The target was the ribonuclease P protein component from Candidatus Cloacimonadota.

Target sequence: MIRWITSHREYVEFSKCRRSVKSKHFKALLLPDAQAPAVGITISKKVANAVGRNLLKRRMKAWLRASAAFLPNQLKMNIIARTGAADLNWQQLSDELEGLVKCIKQQEL

Starting nanobody sequence, numbered sequentially: QVQLVESGGGLVQPGRSLRLSCAASGYTVGNGQSAWYRQAPGKQRELVASILKSGDTGYADSVKGRFTISRDNGKNTVYLQMNSLKPEDTAVYYCNVDGGRYWGQGTQVTVSS

This is the structural model for those sequences.
């Protein structure tokens, strides 16, 4: 149900994005999209090594798939991991993503 | 060891209702997100409904207004009330908890005349 953003070109669209929602360990950049829900995940090398980045991405995707009904239909997002995100355990990650998604939903146009 | 037992499936005529139950053991359903999925023959598994740890609910467009997800933390059980059933709702329905981590074995729902 989620359209995963995979192309570099689509990720570059977020470089001029002015609209965001933040939590302690994540920032979601939001853009209009007619085919929502659409989600990208960005985890830089500053956040974790390759193994850590792959694990975090896999956990985020699993949680987001199960919660896809809460994602806005007319927005696409790039969820950017911030320092410390890779150190969260599953419960901490799940709680923070829930708060982030609810915040995003409240900002739906 | 986490076990999820779905029940309440069956054969019903269009327009009728069913209530699915997902009883959990080894995991407390109030600690995380729960969901119902379905898979029809030859199709991909699709999300039907989710309930967040907070209790907020969300639905696939195809079932909005007809299906209701709920949770009873005292019984450690997640429910799916399915009203106004259509032949297109025919599928195996799967319960899923803890943000996608644990799955039940599924229960068959068949809607036909």
């Amino acid at each position: 149900m989620i359209r995963w953003i995979t192309s570099h070109r689509e990720y570059v669209e977020f470089s001029k994005c002015r609209r965001s929602v933040k939590s302690k360990h994540f920032k979601a950049l939001l853009l209009p999209d007619a085919q929502a829900p659409a989600v990208g995940i960005t985890i830089s090398k500053k956040v974790a090594n390759a193994v850590g980045r792959n694990l975090l991405k896999r956990r985020m995707k699993a949680w987001l798939r199960a919660s896809a009904a809460f994602l806005p239909n007319q927005l696409k997002m790039n969820i950017i991991a911030r320092t410390g995100a890779a150190d969260l355990n599953w419960q901490q990650l799940s709680d923070e993503l829930e708060g982030l998604v609810k915040c995003i939903k409240q900002q739906e146009l | 060891q986490v076990q999820l037992v779905e029940s309440g499936g069956g054969l019903v005529q269009p327009g009728r209702s069913l209530r699915l139950s997902c009883a959990a053991s080894g995991y407390t359903v109030g600690n995380g997100q729960s969901a119902w999925y379905r898979q029809a023959p030859g199709k991909q598994r699709e999300l039907v409904a989710s309930i967040l740890k907070s209790g907020d609910t969300g639905y696939a467009d195809s079932v909005k207004g007809r299906f209701t997800i709920s949770r009873d933390n005292g019984k450690n059980t997640v429910y799916l009330q399915m009203n106004s059933l259509k032949p297109e709702d025919t599928a195996v329905y799967y319960c899923n908890v803890d943000g996608g981590r644990y799955w039940g074995q599924g229960t068959q729902v068949t809607v036909s005349s």

All structures and outcomes were computed predictions, not measurements.

## Variant 1: N31L+L52M

Binder N31 in CDR1 made a backbone hydrogen bond to target Q91, and L52 in CDR2 lay against target F70, E98 and K102. N31L+L52M ranked lower than the start. The bond survived and methionine additionally reached target W63, so the contacts did not explain the decline.

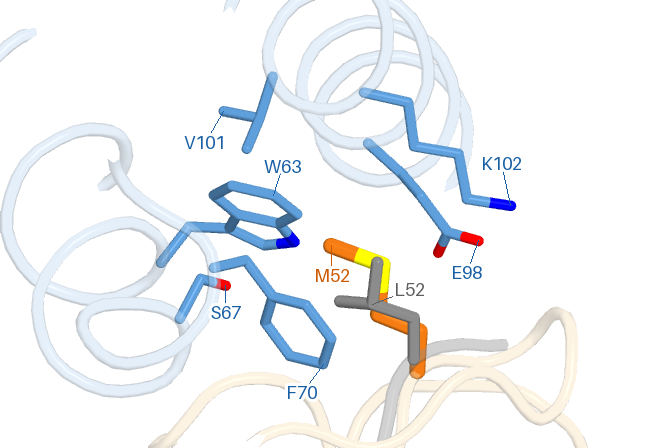
L52M near target W63, F70, E98 and K102, with the old side chain gray, the new one orange and target residues blue. In every panel, a dashed line is a polar contact in that particular model; the text goes by what most predictions agree on, which may be fewer bonds.

## Variant 2: N31R

N31R altered only the residue whose backbone bonded to target Q91. The ranking was essentially unchanged, and the starting design was kept. Arginine added a hydrogen bond to the same glutamine without evident benefit.

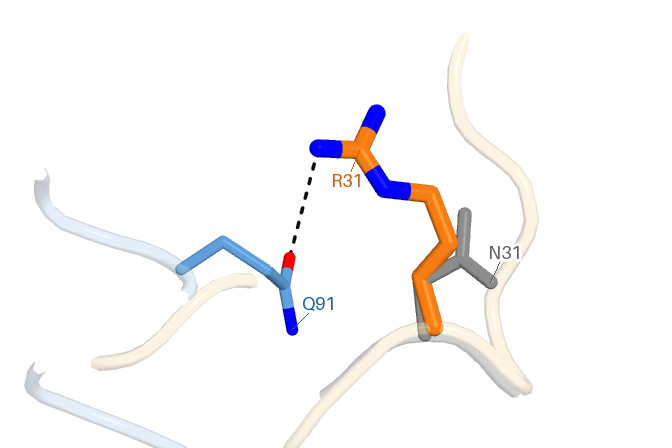
N31R beside target Q91.

## Variant 3: Q33P+R101Q

Binder Q33 in CDR1 rested on target A66, while R101 in CDR3 grazed target W90. The modelled interface improved with Q33P+R101Q, which became the best design so far. P33 contacted target W63 as well as A66, and binder A35 also met that alanine; Q101 had no stable partner. Nonpolar packing by proline probably helped, although the mutations were not separated.

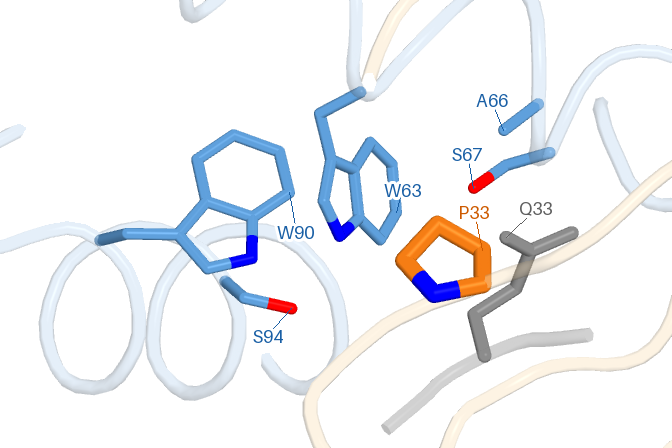
Q33P near target W63, A66 and S67.

## Variant 4: K53R+D56M

In CDR2, K53 and D56 formed salt bridges with target D95 and K102, respectively. K53R+D56M ranked about level with the best design so far and was not retained. Arginine preserved the first bridge, while methionine lost the second but still lay against target F70 and K102. That bridge may have been dispensable, unless arginine compensated.

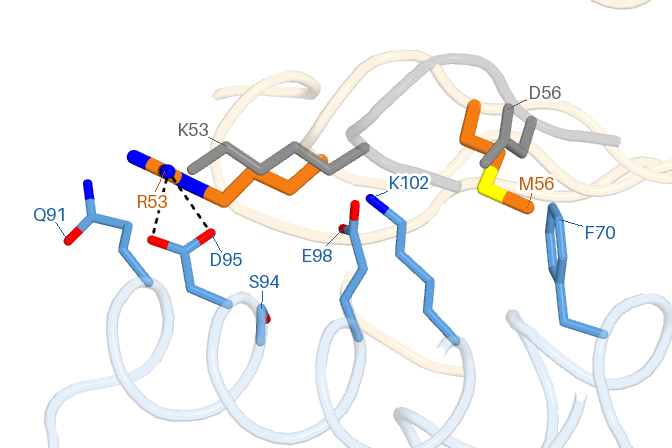
K53R+D56M among target F70, Q91, D95 and K102.

## Variant 5: P33F+S50K

P33 sat against target W63 and A66, and S50 in CDR2 hydrogen-bonded to the target backbone at A66, A68 and A69. P33F+S50K produced a large predicted loss. The binder could not be placed reliably, perhaps because these close contacts left no room for larger side chains.

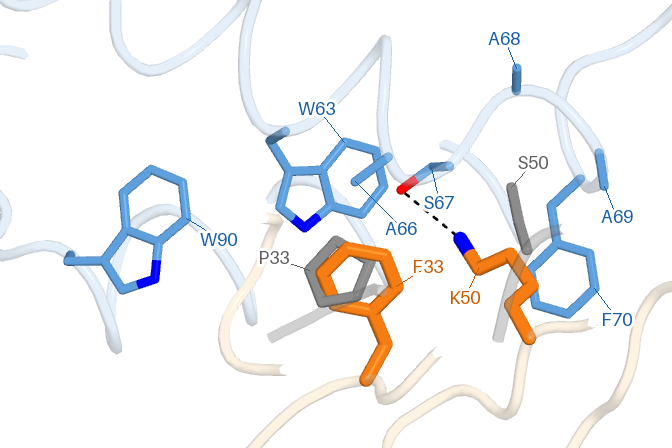
P33F+S50K near target W63, A66, A68 and A69.

## Variant 6: S50L+D98T

S50L+D98T replaced the backbone-binding serine together with CDR3 residue D98, which had no consistent target contact. The calculation strongly disfavored the pair. No dependable binding geometry emerged, with removal of the serine hydroxyl one plausible cause.

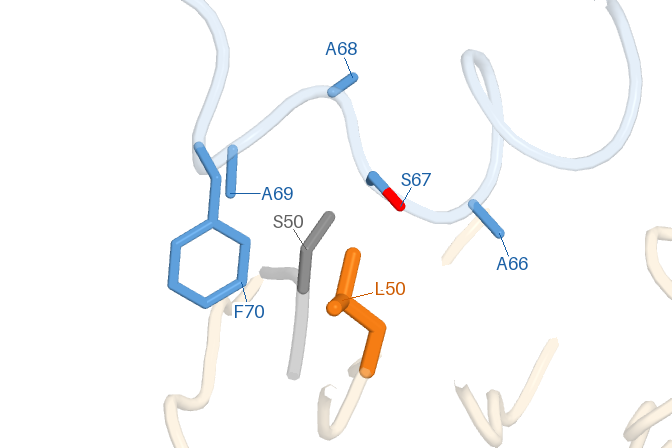
S50L beside target A66 through F70.

## Variant 7: P33I+S50L

P33I+S50L put branched hydrocarbon side chains where proline had met target W63 and A66 and serine had bonded to the target backbone. The modelled interface deteriorated sharply. Both new residues touched the target, but the serine's hydrogen bonds vanished, as did the bond from framework Y37 to the backbone of target R65. Packing apparently could not replace these polar contacts.

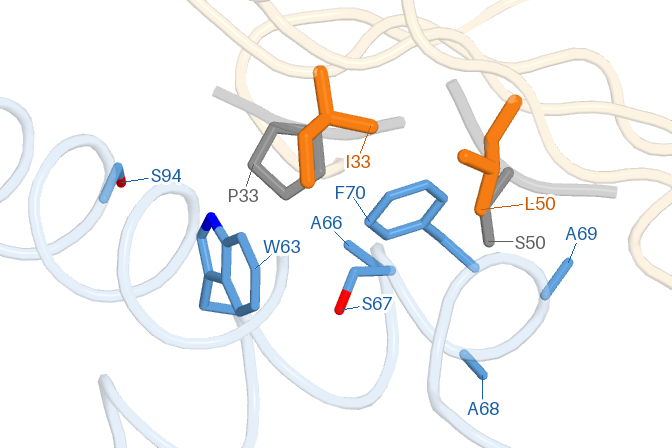
P33I+S50L near target W63, A66, S67 and A69.

## Variant 8: G58L

G58 in CDR2 made only marginal contact with target A69 and F70. G58L ranked far lower than the best design so far. The complex had no reliable arrangement, suggesting that leucine obstructed a close approach to the target helix.

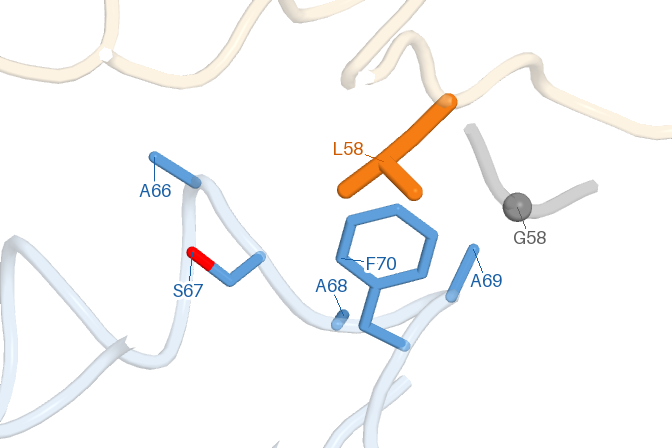
G58L near target A68, A69 and F70.

## Variant 9: L52T

L52T shortened the leucine lying against target S67, F70 and E98. The result was a predicted loss. Threonine gained a hydrogen bond to target E98 but no longer reached S67. Leucine's nonpolar shape probably suited this surface better than a small polar group did.

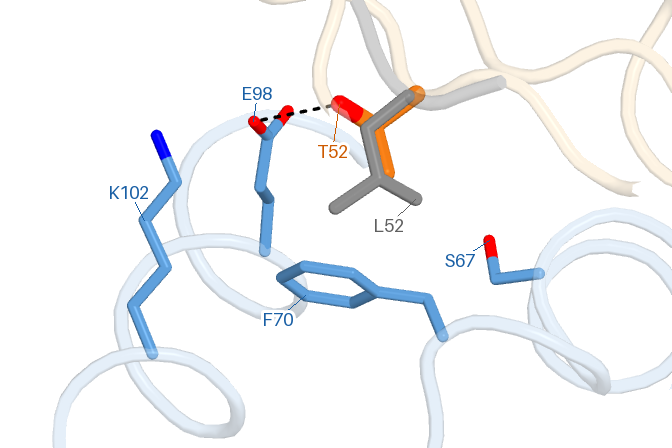
L52T among target S67, F70 and E98.

## Variant 10: S50I+S54A

S50I+S54A removed the CDR2 hydroxyls that bonded to the target backbone and to target E98 and K102, respectively. This variant was heavily disfavored by the calculation. Its placement was uncertain, and although lost hydrogen bonds were a likely cause, neither mutation could be blamed alone.

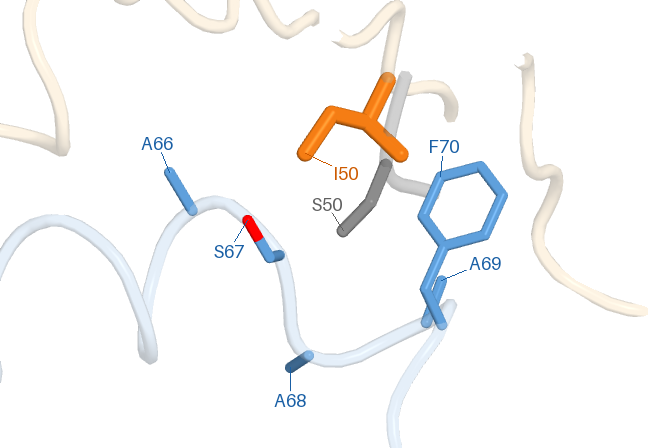
S50I beside target A66 through F70.

## Variant 11: G32P+D56S

G32 in CDR1 skimmed target S94, while D56 touched target F70 and paired with K102. G32P+D56S ranked lower. Proline reached target W90, but the salt bridge disappeared, along with binder contacts to target A66 and the hydrogen bond to target R65. A stiffer CDR1 may have shifted the fit.

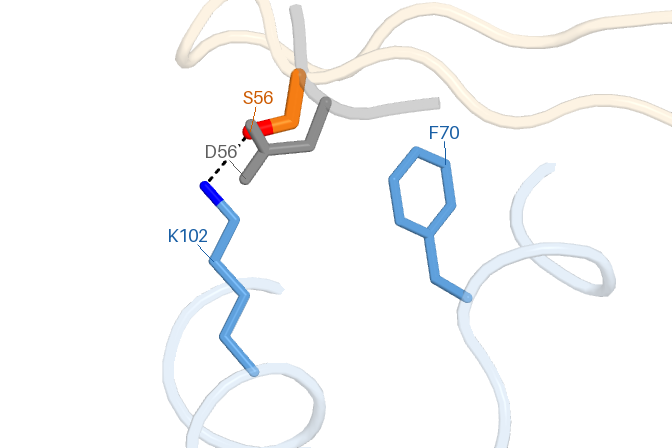
D56S near target F70 and K102.

## Variant 12: G58I

G58I added a branched side chain at the glycine bordering target A69 and F70. A large predicted loss followed. As with leucine, no trustworthy complex was obtained, consistent with a lack of space here.

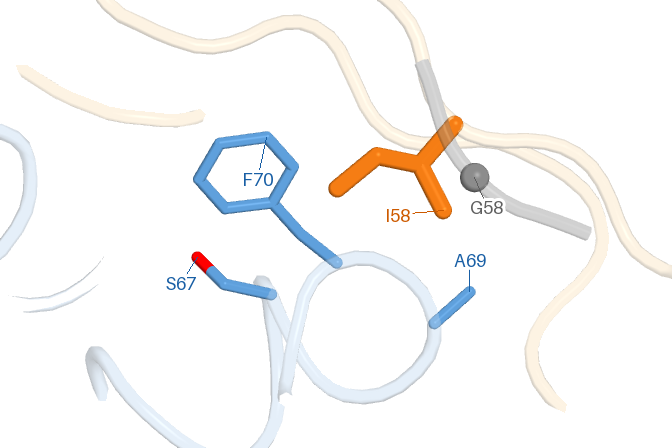
G58I near target S67, A69 and F70.

## Variant 13: P33A

P33A removed the ring that contacted target W63 and A66. The modelled interface deteriorated. Alanine only brushed target W63 and S67, and binder A35 lost its contact with target A66. This single mutation supported a role for proline, probably in filling the space beside the tryptophan.

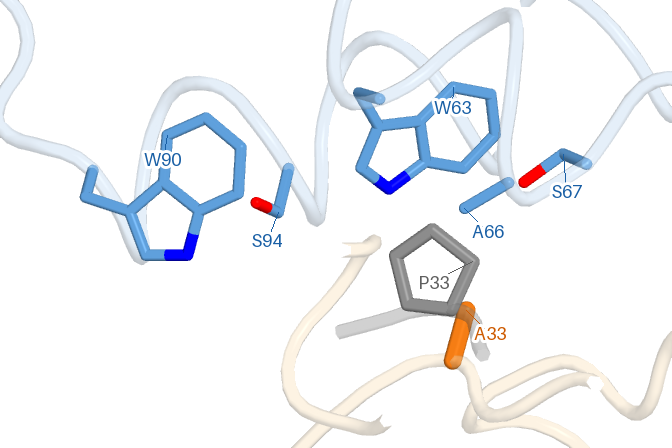
P33A near target W63, A66 and S67.

## Variant 14: G99D

G99 in CDR3 scarcely reached target A62. G99D gave a predicted gain and was carried forward. Aspartate formed a salt bridge with target R58, while binder S50 and K53 gained packing against target F70 and Q91, respectively. Both charge pairing and the adjusted fit may have contributed.

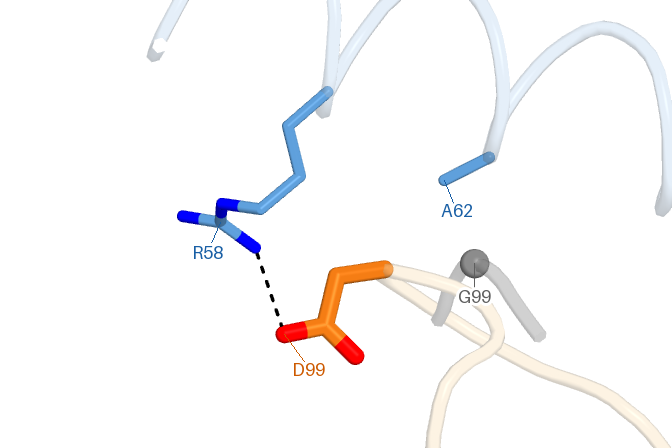
G99D beside target R58 and A62.

## Variant 15: L52P+K53Q

L52 contacted target S67, F70 and E98, and K53 paired with target D95 while its backbone bonded to target E98. L52P+K53Q ranked far below the best design so far. The binding mode became uncertain; proline may have distorted CDR2, and glutamine lacked the charge for a salt bridge.

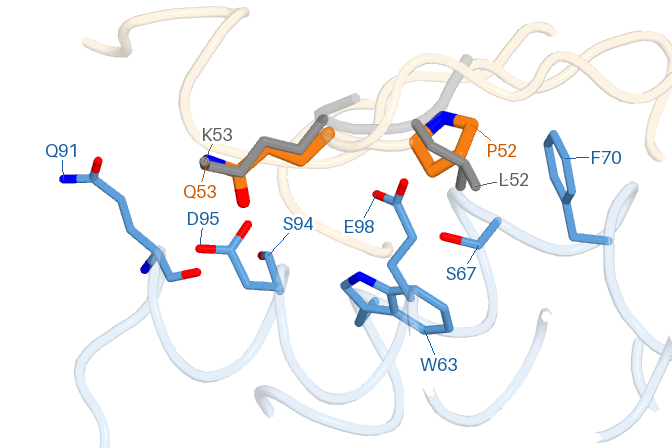
L52P+K53Q laid onto the earlier design's pose, near target F70, D95 and E98.

## Variant 16: S50N+G100R

S50 bonded to the target backbone, whereas G100 in CDR3 lightly touched target A62 and R65. The calculation strongly disfavored S50N+G100R. Asparagine kept only the hydrogen bond to target A69, and arginine found no lasting partner. Even a polar replacement seemed unable to reproduce serine's geometry, though its effect was not isolated.

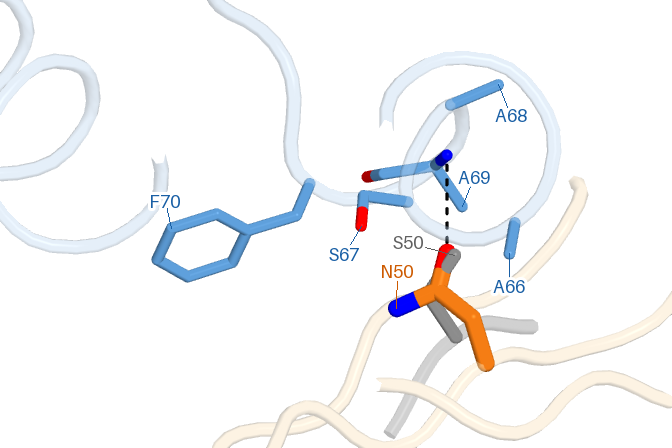
S50N beside target A66 through F70.

## Variant 17: D98Q+D99Q

Binder D98 lay at the edge of target A62 and W90, and D99 paired with target R58. D98Q+D99Q left the ranking about the same and was not adopted. Q98 settled against target W90 while the salt bridge was lost. Either the new packing compensated or the bridge contributed little.

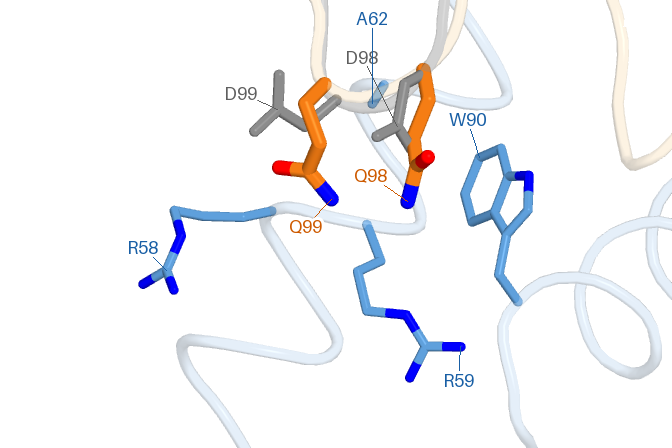
D98Q+D99Q near target R58, R59, A62 and W90.

## Variant 18: D98G

D98G removed a binder side chain that made only glancing contact with target A62 and W90. It ranked higher and became the best design so far. Glycine itself remained peripheral, but Y27 in CDR1 gained packing against target W90, and D99 switched its salt bridge from target R58 to R59. Less bulk or charge probably let the neighboring loops settle.

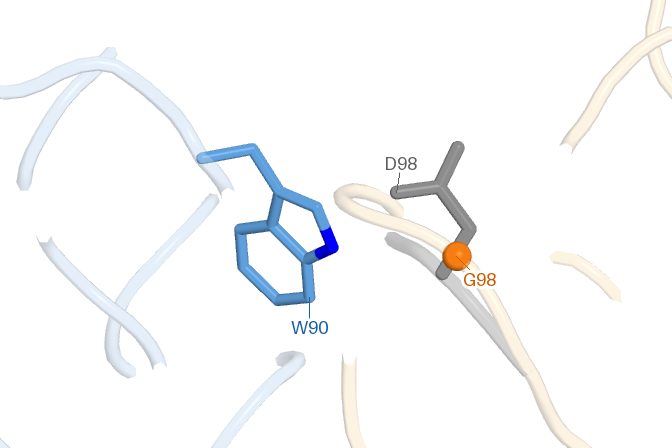
D98G beside target W90.

## Variant 19: G32R

G32R enlarged the CDR1 glycine that skirted target W90 and S94. It was disfavored relative to the best design so far. Arginine lay against target W90, but binder Y27 and N31 lost their hydrogen bonds to that residue, and Y27 its packing. The new side chain apparently displaced more useful contacts.

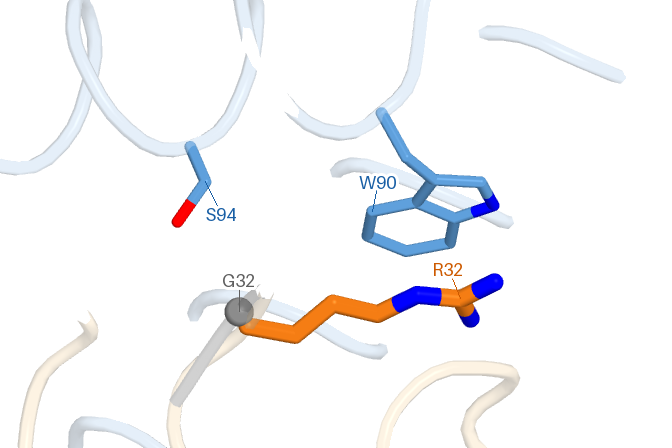
G32R near target W90 and S94.

## Final design and target preferences

The best design overall was variant 18, carrying Q33P+D98G+G99D+R101Q. It ranked far higher than the start, and its interface was confidently predicted.

Final sequence: QVQLVESGGGLVQPGRSLRLSCAASGYTVGNGPSAWYRQAPGKQRELVASILKSGDTGYADSVKGRFTISRDNGKNTVYLQMNSLKPEDTAVYYCNVGDGQYWGQGTQVTVSS

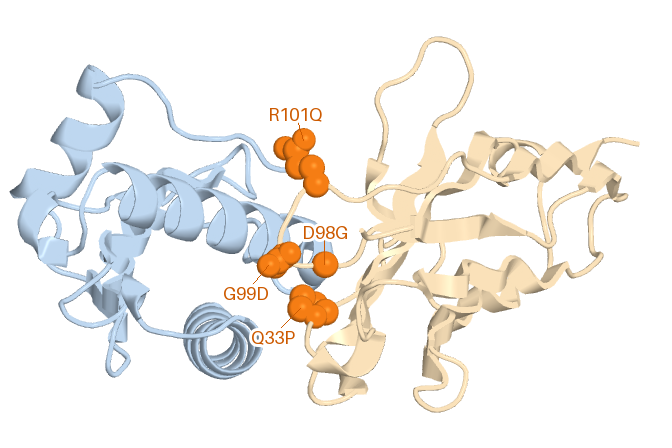
The whole final complex, with the target pale blue, the binder pale orange and side chains that differ from the start as orange spheres.

The predictions favored compact binder residues along target W63 through F70: proline at 33 for packing, serine at 50 for hydrogen bonds to the target backbone, and glycine at 58, probably for clearance. Leucine at 52 covered target F70, while framework Y37 and L47 contacted target R65 and A68, respectively.

Around this core, the favored design paired binder K53 with target D95, S54 with target E98, D56 with target K102 and D99 with target R59, although the charges at 56 and 99 were replaceable in double mutants. Glycines at binder 32 and 98 appeared to let Y27 engage target W90.

The calculation disfavored bulky residues at binder 32 and 58, alanine at 33, threonine at 52, and every variant replacing S50, though each of those last carried a second mutation. Added contacts alone did not ensure a predicted gain, particularly when existing hydrogen bonds were lost.